A leucine exposed on a helix, between a pair of arginines and a pair of methionines, marks the centre of this site on a bacterial Fic family protein. The binder was an 89-residue helical minibinder. All structures and effects here were computed, with each verdict coming from a prediction of the interface and none from an experiment.

Target sequence: YYDGRGKPRIVDVKVGFTLCPSPTLVPILMEMFVELWNHELKKEDDAPYAQAYYLHNVFESIHPFIDGNGRTGRLLLNMFLMAKGVEPIVI

Starting binder: MVEEIKERVEMIIKEIKKIIKTVKFSKERAEKFREYLKEEFKDDDEMLEIADELGEYVKLDPDAVKEVFERIFEVNIAKIHEKELKELQ

Folding the sequences together gives this model.
Amino acid sequence: YYDGRGKPRIVDVKVGFTLCPSPTLVPILMEMFVELWNHELKKEDDAPYAQAYYLHNVFESIHPFIDGNGRTGRLLLNMFLMAKGVEPIVI
Amino acid sequence: MVEEIKERVEMIIKEIKKIIKTVKFSKERAEKFREYLKEEFKDDDEMLEIADELGEYVKLDPDAVKEVFERIFEVNIAKIHEKELKELQ
Repeated sequence: YYDGRGKPRIVDVKVGFTLCPSPTLVPILMEMFVELWNHELKKEDDAPYAQAYYLHNVFESIHPFIDGNGRTGRLLLNMFLMAKGVEPIVI
Repeated sequence: MVEEIKERVEMIIKEIKKIIKTVKFSKERAEKFREYLKEEFKDDDEMLEIADELGEYVKLDPDAVKEVFERIFEVNIAKIHEKELKELQ
């Protein structure tokens, strides 16, 4: 695990207590994810790939499903890149 | 237990739809996203059909592309949900 100090509360929960949040917390955490998404989308920062990877990591830390989080996270990452007007990543 | 899983999945879909509504899509980038979908879901006939729809809407109505993205997430999440329910019995 890695240091979560100075990190968002979600990251601290992942590294400090469990790899994944309790399923009962997922809806609240997803609401927060939407707020983070909108915050990043409004930035005039021109580092969209770094922003997309940040949001991707937050989503994966929330880990809302028992399986398919990687696929869903990649869908979201590429959608953020498109929203910022840059090319999606095809892997 | 089953109801709790359903509520969680419904809330996750609801939040993702909020995200889709806030983004603007370009024709060129939607085509690149279609290429990504075909590779990611190459063994998923339902998702491949949706990817083809994306290519059609991108040519005709870029704003209608949002509905296609909603279906992409709904189909993806529905399959995860079905798997999760089977693991409970």

That leucine is the target's L75. Binder helices 2 and 4 met over it, while helix 1 lay along the target's V26 to W37. Each trial was compared with the reference, the best design up to then, and every replaced residue is the binder's.

Trial 1 made the replacements E15N and Y36W. E15 lay against the target's M30, V34 and like-charged E31, while Y36 touched R74 and L75 and hydrogen-bonded to the L75 backbone. The variant ranked higher and became the reference. W36 gave up that bond but also reached N78 and P88, and N15 kept its neighbours without the charge. Wider ring contact, less repulsion or both may have helped.

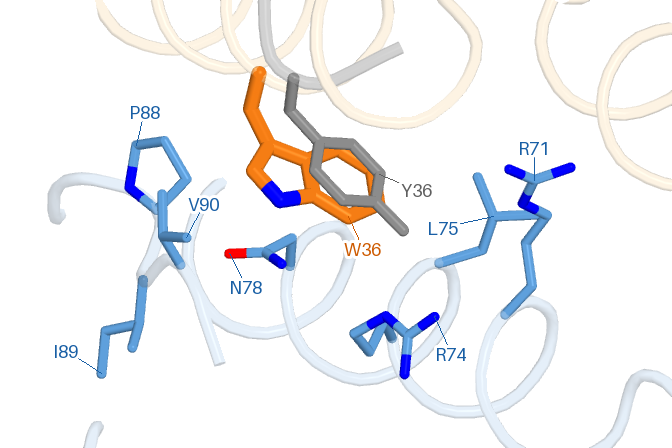
Y36W (old side chain gray, new orange) among target residues in blue, including R74, L75, N78 and P88. Only one of the repeated predictions is pictured each time, with dashes for its possible hydrogen bonds; a bond that most other predictions lack is treated as absent in the text.

Trial 2 tried E40D and F41L. E40 formed salt bridges with the target's R71 and R74, and F41 rested on R71 and L75. The predicted effect was strongly negative, and the pair was dropped. No reliable binding mode emerged. Aspartate may be too short for the arginines, or leucine too small to replace the ring.

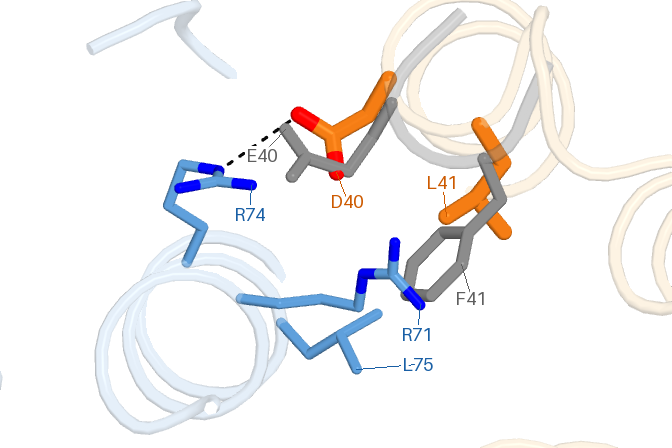
E40D and F41L beside the target's R71, R74 and L75.

Trial 3 combined E40Q, at the same salt bridges, with I80H, where isoleucine touched the target's F65 and G68. By the model, this design was far less likely to bind, so the reference stayed. It could not be placed with confidence. Losing the charge and putting a polar ring against F65 are both plausible causes.

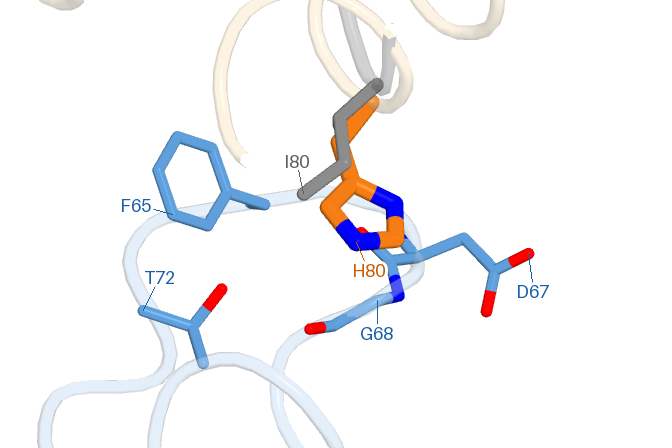
I80H near the target's F65, D67, G68 and T72.

Trial 4 introduced F33Y and E84N. F33 sat on the target's N78, M79 and M82, and E84 touched I66 and hydrogen-bonded to its backbone. The result was expected to be a stronger binder, and both were kept. Y33 retained the ring contacts and added a hydrogen bond to the L75 backbone, while N84 touched I66 without bonding. The added hydroxyl is an appealing explanation, though it was not tested alone.

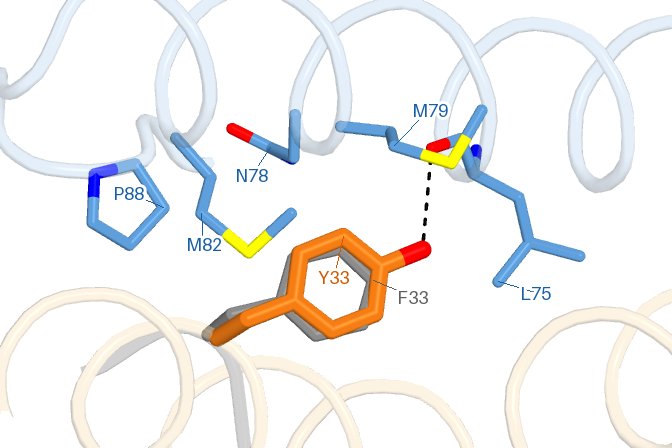
F33Y with the target's L75, N78, M79, M82 and P88.

Trial 5 brought R29Y, W36D and F69Y. R29 touched the target's M82 and G85 and bonded to the A83 backbone, W36 covered R74, L75, N78 and P88, and F69 lay on M79 and M82. The design ranked far lower and was discarded. With no dependable structure, I can only suspect the exchange of a broad ring for a small acid, or the new hydroxyl among methionines.

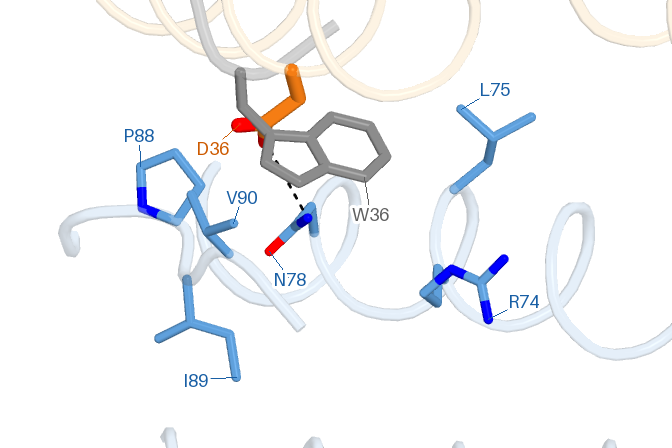
W36D facing the target's R74, L75, N78 and P88.

Trial 6 made M11V and I12V. M11 only grazed the target's E31, whereas I12 contacted V26, P64 and F65. Predicted affinity was essentially unchanged, and neither was carried forward. V11 touched P27, and V12 traded V26 for M30, suggesting that smaller hydrophobic residues could serve this patch too.

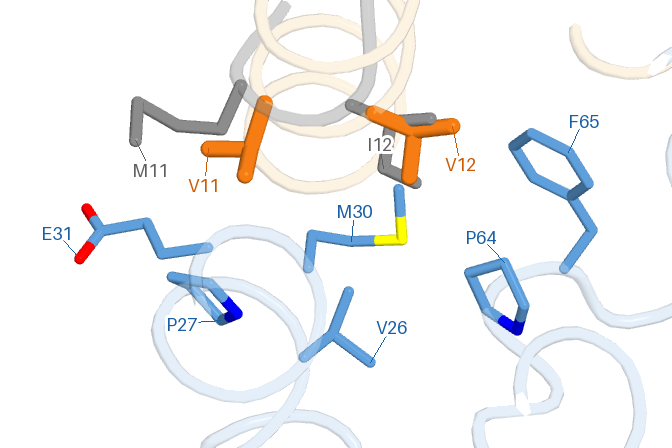
I12V and M11V near the target's V26, P27, M30, P64 and F65.

Trial 7 paired K32Y with K83R. K32 lay along the target's E87 and P88, with a salt bridge to E87, and K83 had one to D67. The pair was expected to reduce affinity sharply and was rejected. R83 kept its bridge, while Y32 kept only the packing. The binder's neighbouring Y33 switched its hydrogen bond from L75 to the M82 and V86 backbones, so local rearrangement may have contributed.

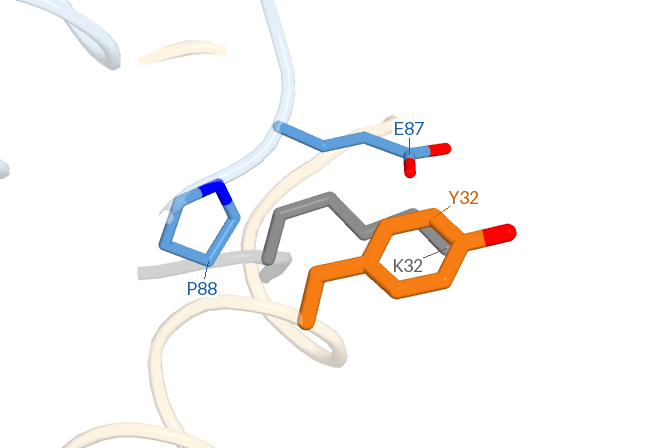
K32Y beside the target's E87 and P88.

Trial 8 tested T22W and N76D. T22 hydrogen-bonded to the target's W37, and N76 bonded to T72 while touching L75. A much weaker binder was predicted, leaving the reference in place. The model found no convincing arrangement. Tryptophan could have crowded W37, or aspartate could have buried a charge beside L75.

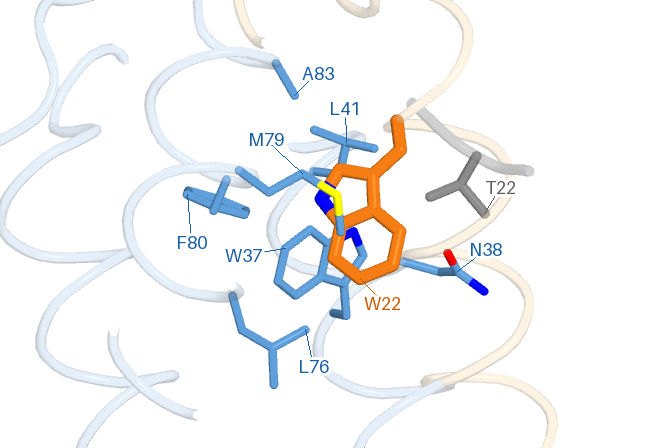
T22W, with the variant laid onto the earlier design's pose, near the target's W37, N38 and L41.

Trial 9 combined I12V, S26N and R29G. I12 touched the target's V26, P64 and F65, S26 had no lasting contact, and R29 met M82, A83 and G85. This set ranked higher and became the reference. V12 stayed on P64 and F65, while N26 and G29 merely brushed M82. The binder's R8 gained a hydrogen bond to the P64 backbone and its M11 reached V26, so helix 1 may have settled better. Since I12V had appeared in a neutral trial, it cannot simply take the credit.

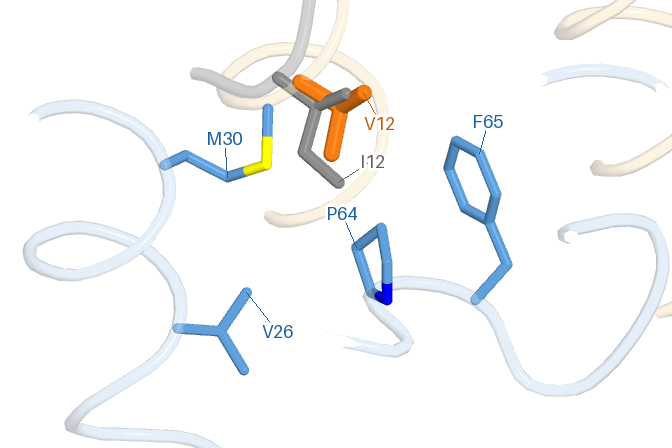
I12V with the target's V26, M30, P64 and F65.

Trial 10 made M11S and K18E. M11 now spanned the target's V26, P27 and M30, and K18 hardly reached V34. The ranking held about level, so the reference was retained. S11 touched only P27, and E18 remained marginal. The binder's V12 picked up M30, perhaps offsetting the lost methionine.

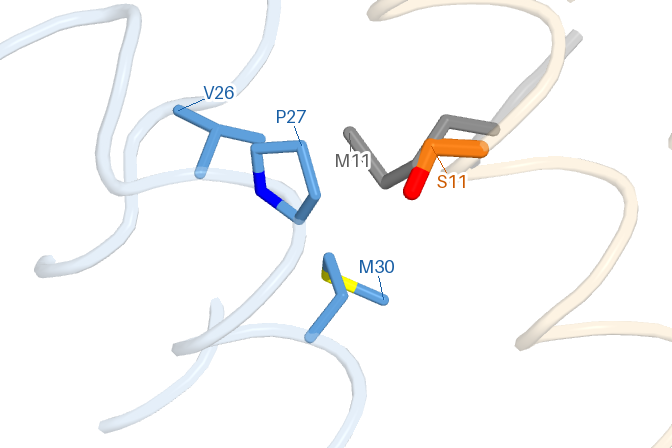
M11S near the target's V26, P27 and M30.

Trial 11 tried E40K and F41Y, replacing the acid at the target's R71 and R74 and the ring on R71 and L75. The predicted effect was negative, and both were set aside. K40 put a positive charge near R74, and Y41 made only faint contact. Repulsion and looser packing probably mattered, although the contacts do not explain why this drop was milder than those with E40D or E40Q.

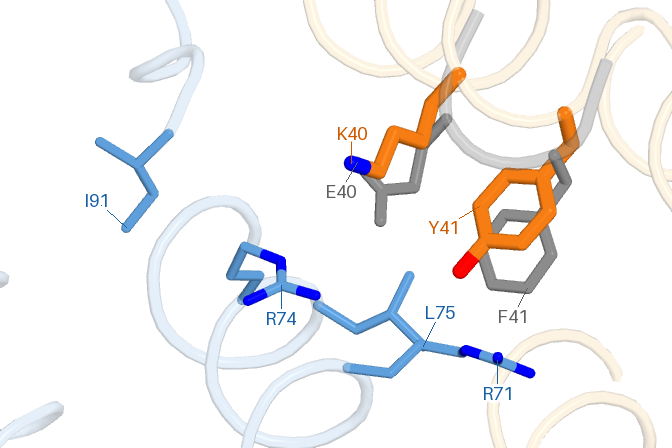
E40K and F41Y facing the target's R71, R74 and L75.

Trial 12 introduced I20R and K32R. I20 rested on the target's M79, and K32 touched P88 and paired with E87. The variant ranked far lower and was not kept. R32 preserved the lysine's interactions, but R20 found no stable partner, and the binder's R8 and M11 lost P64 and V26 respectively. A charge in place of hydrophobic packing on M79 is the likelier cause.

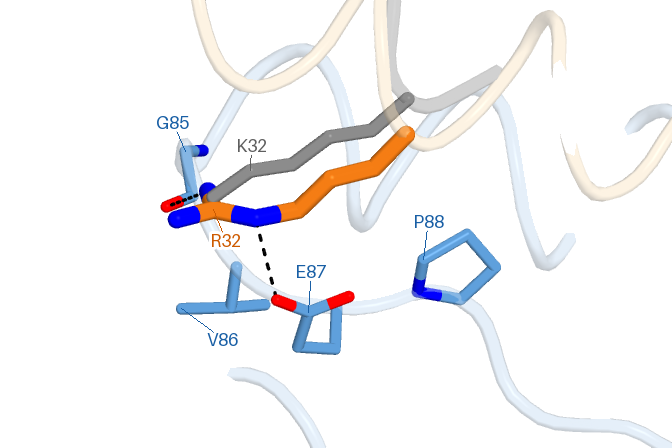
K32R with the target's G85, V86, E87 and P88.

Trial 13 brought T22N, K32F and D61G. T22 hydrogen-bonded to the target's W37 and N38, K32 held E87 and P88, and D61 had no regular contact. The model found binding about as likely as before, and the reference stood. N22 only skimmed N38 and L41, G61 stayed clear of the target, and F32 lay on V86, E87 and P88. The hydrogen bonds and salt bridge were apparently dispensable here, perhaps offset by ring packing.

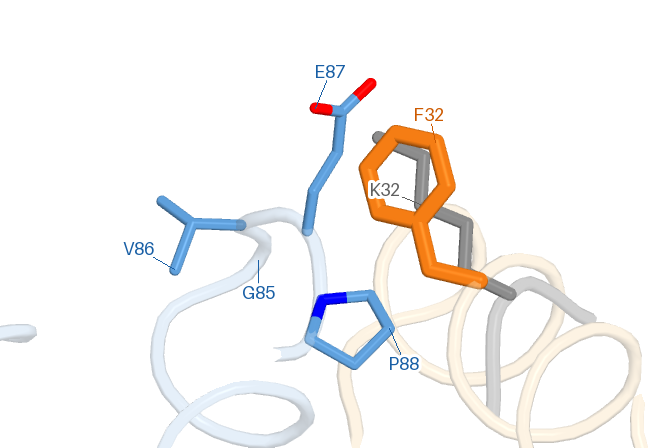
K32F against the target's V86, E87 and P88.

Trial 14 made V23L and I80V. V23 touched the target's M79 and A83, and I80 sat on F65 and G68. These replacements were expected to enhance affinity and entered the reference. L23 additionally reached M82, V80 kept both partners, and the binder's N84 bonded to the I66 backbone. Leucine may have filled the methionine patch better, or valine may have let helix 4 sit closer.

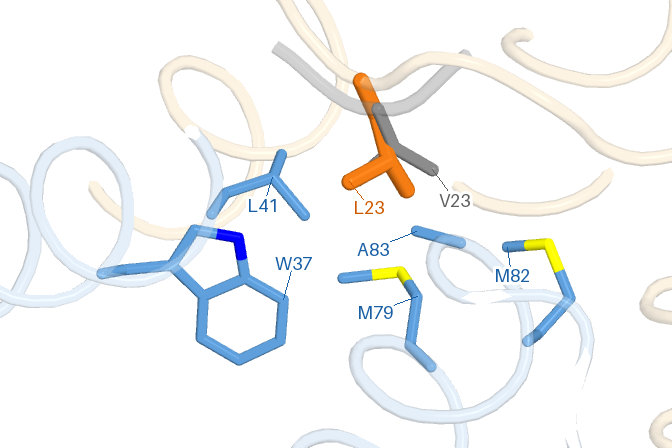
V23L among the target's W37, L41, M79, M82 and A83.

Trial 15 combined K32Y, K79Q and K83R. K32 and K83 formed salt bridges with the target's E87 and D67, while K79 had no consistent partner. The design was far less likely to bind, by the model, and was dropped. No trustworthy complex was produced, so contacts offer no explanation.

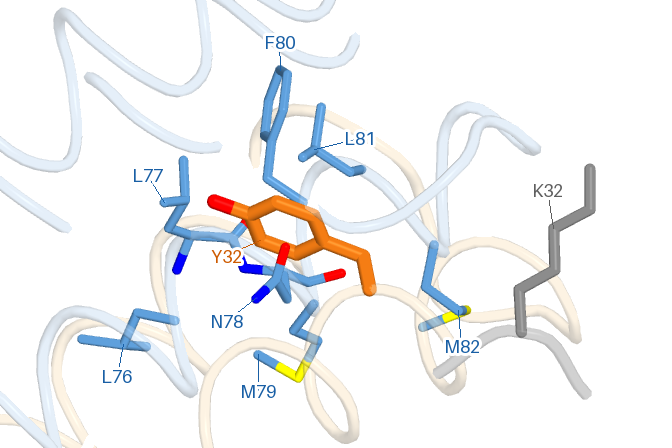
K32Y, with the variant laid onto the earlier design's pose, shown with the target's L76 through M82.

Trial 16 took just K32Y and K79Q, changing the lysine on the target's E87 and P88 and the unpartnered one. It ranked far lower, and the reference remained. Y32 packed without the salt bridge, Q79 grazed R71, and the binder shifted, its R8 losing P23 and P64. K83R was therefore not needed for a large predicted loss.

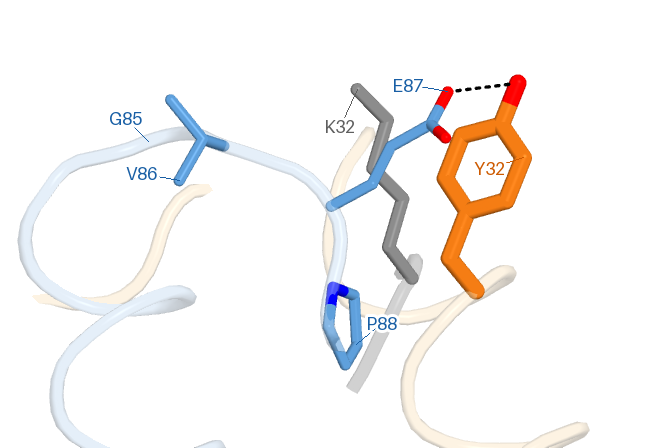
K32Y near the target's G85, V86, E87 and P88.

Trial 17 tested M11V, K32Y and L37V. M11 covered the target's V26, P27 and M30, K32 met E87 and P88, and L37 just brushed L75. The predicted effect was strongly negative, and the set was rejected. V11 kept only P27, V37 lost touch with the target, and Y32 packed as before. K32Y was common to several large drops, though never tried alone. Because phenylalanine was tolerated, I suspect the hydroxyl more than the missing salt bridge, but the contacts do not show why.

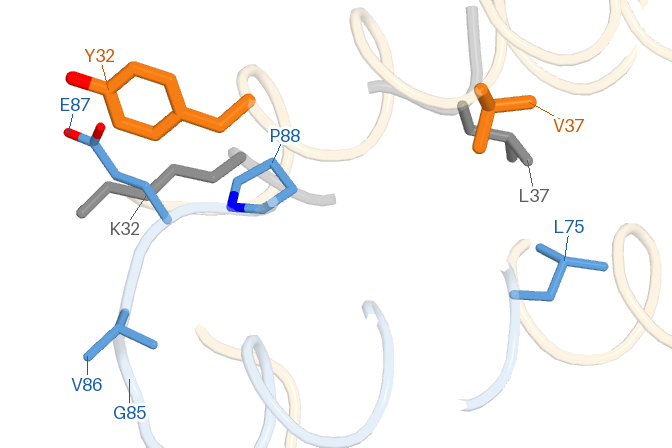
K32Y and L37V with the target's L75, V86, E87 and P88.

The best design came from trial 14. It carried I12V, E15N, V23L, S26N, R29G, F33Y, Y36W, I80V and E84N, and ranked far higher than the start, with a confidently predicted interface.

Final binder: MVEEIKERVEMVIKNIKKIIKTLKFNKEGAEKYREWLKEEFKDDDEMLEIADELGEYVKLDPDAVKEVFERIFEVNIAKVHEKNLKELQ

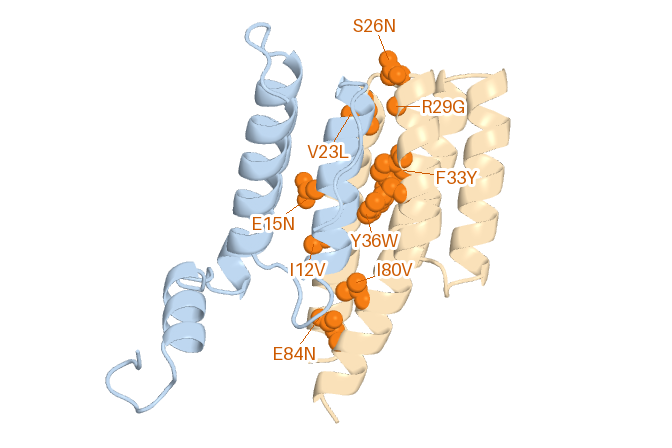
The final complex, target pale blue and binder pale orange, with side chains that differ from the start as orange spheres.

For this target, the predictions favor a hydrophobic cover over its L75, M79 and M82. In the binder, that meant aromatic rings at Y33, W36, F41, F69 and F73, with aliphatic I20 and L23 alongside. Modest nonpolar residues, V12 and V80, suited the target's F65. Around that core, the favored design placed glutamate at 40 against R71 and R74, neutral N76 against T72, uncharged N15 near E31, and lysines at 32 and 83 against E87 and D67. Binder positions 11 and 18 appeared more forgiving.

The predictions argue against shortening, neutralizing or reversing E40, and against charges at 20, 36 or 76, tryptophan at 22, histidine at 80 and tyrosine at 32. Each of these came with other replacements, so the warnings are inferences, best supported for E40 and K32Y, where the losses recurred with different partners.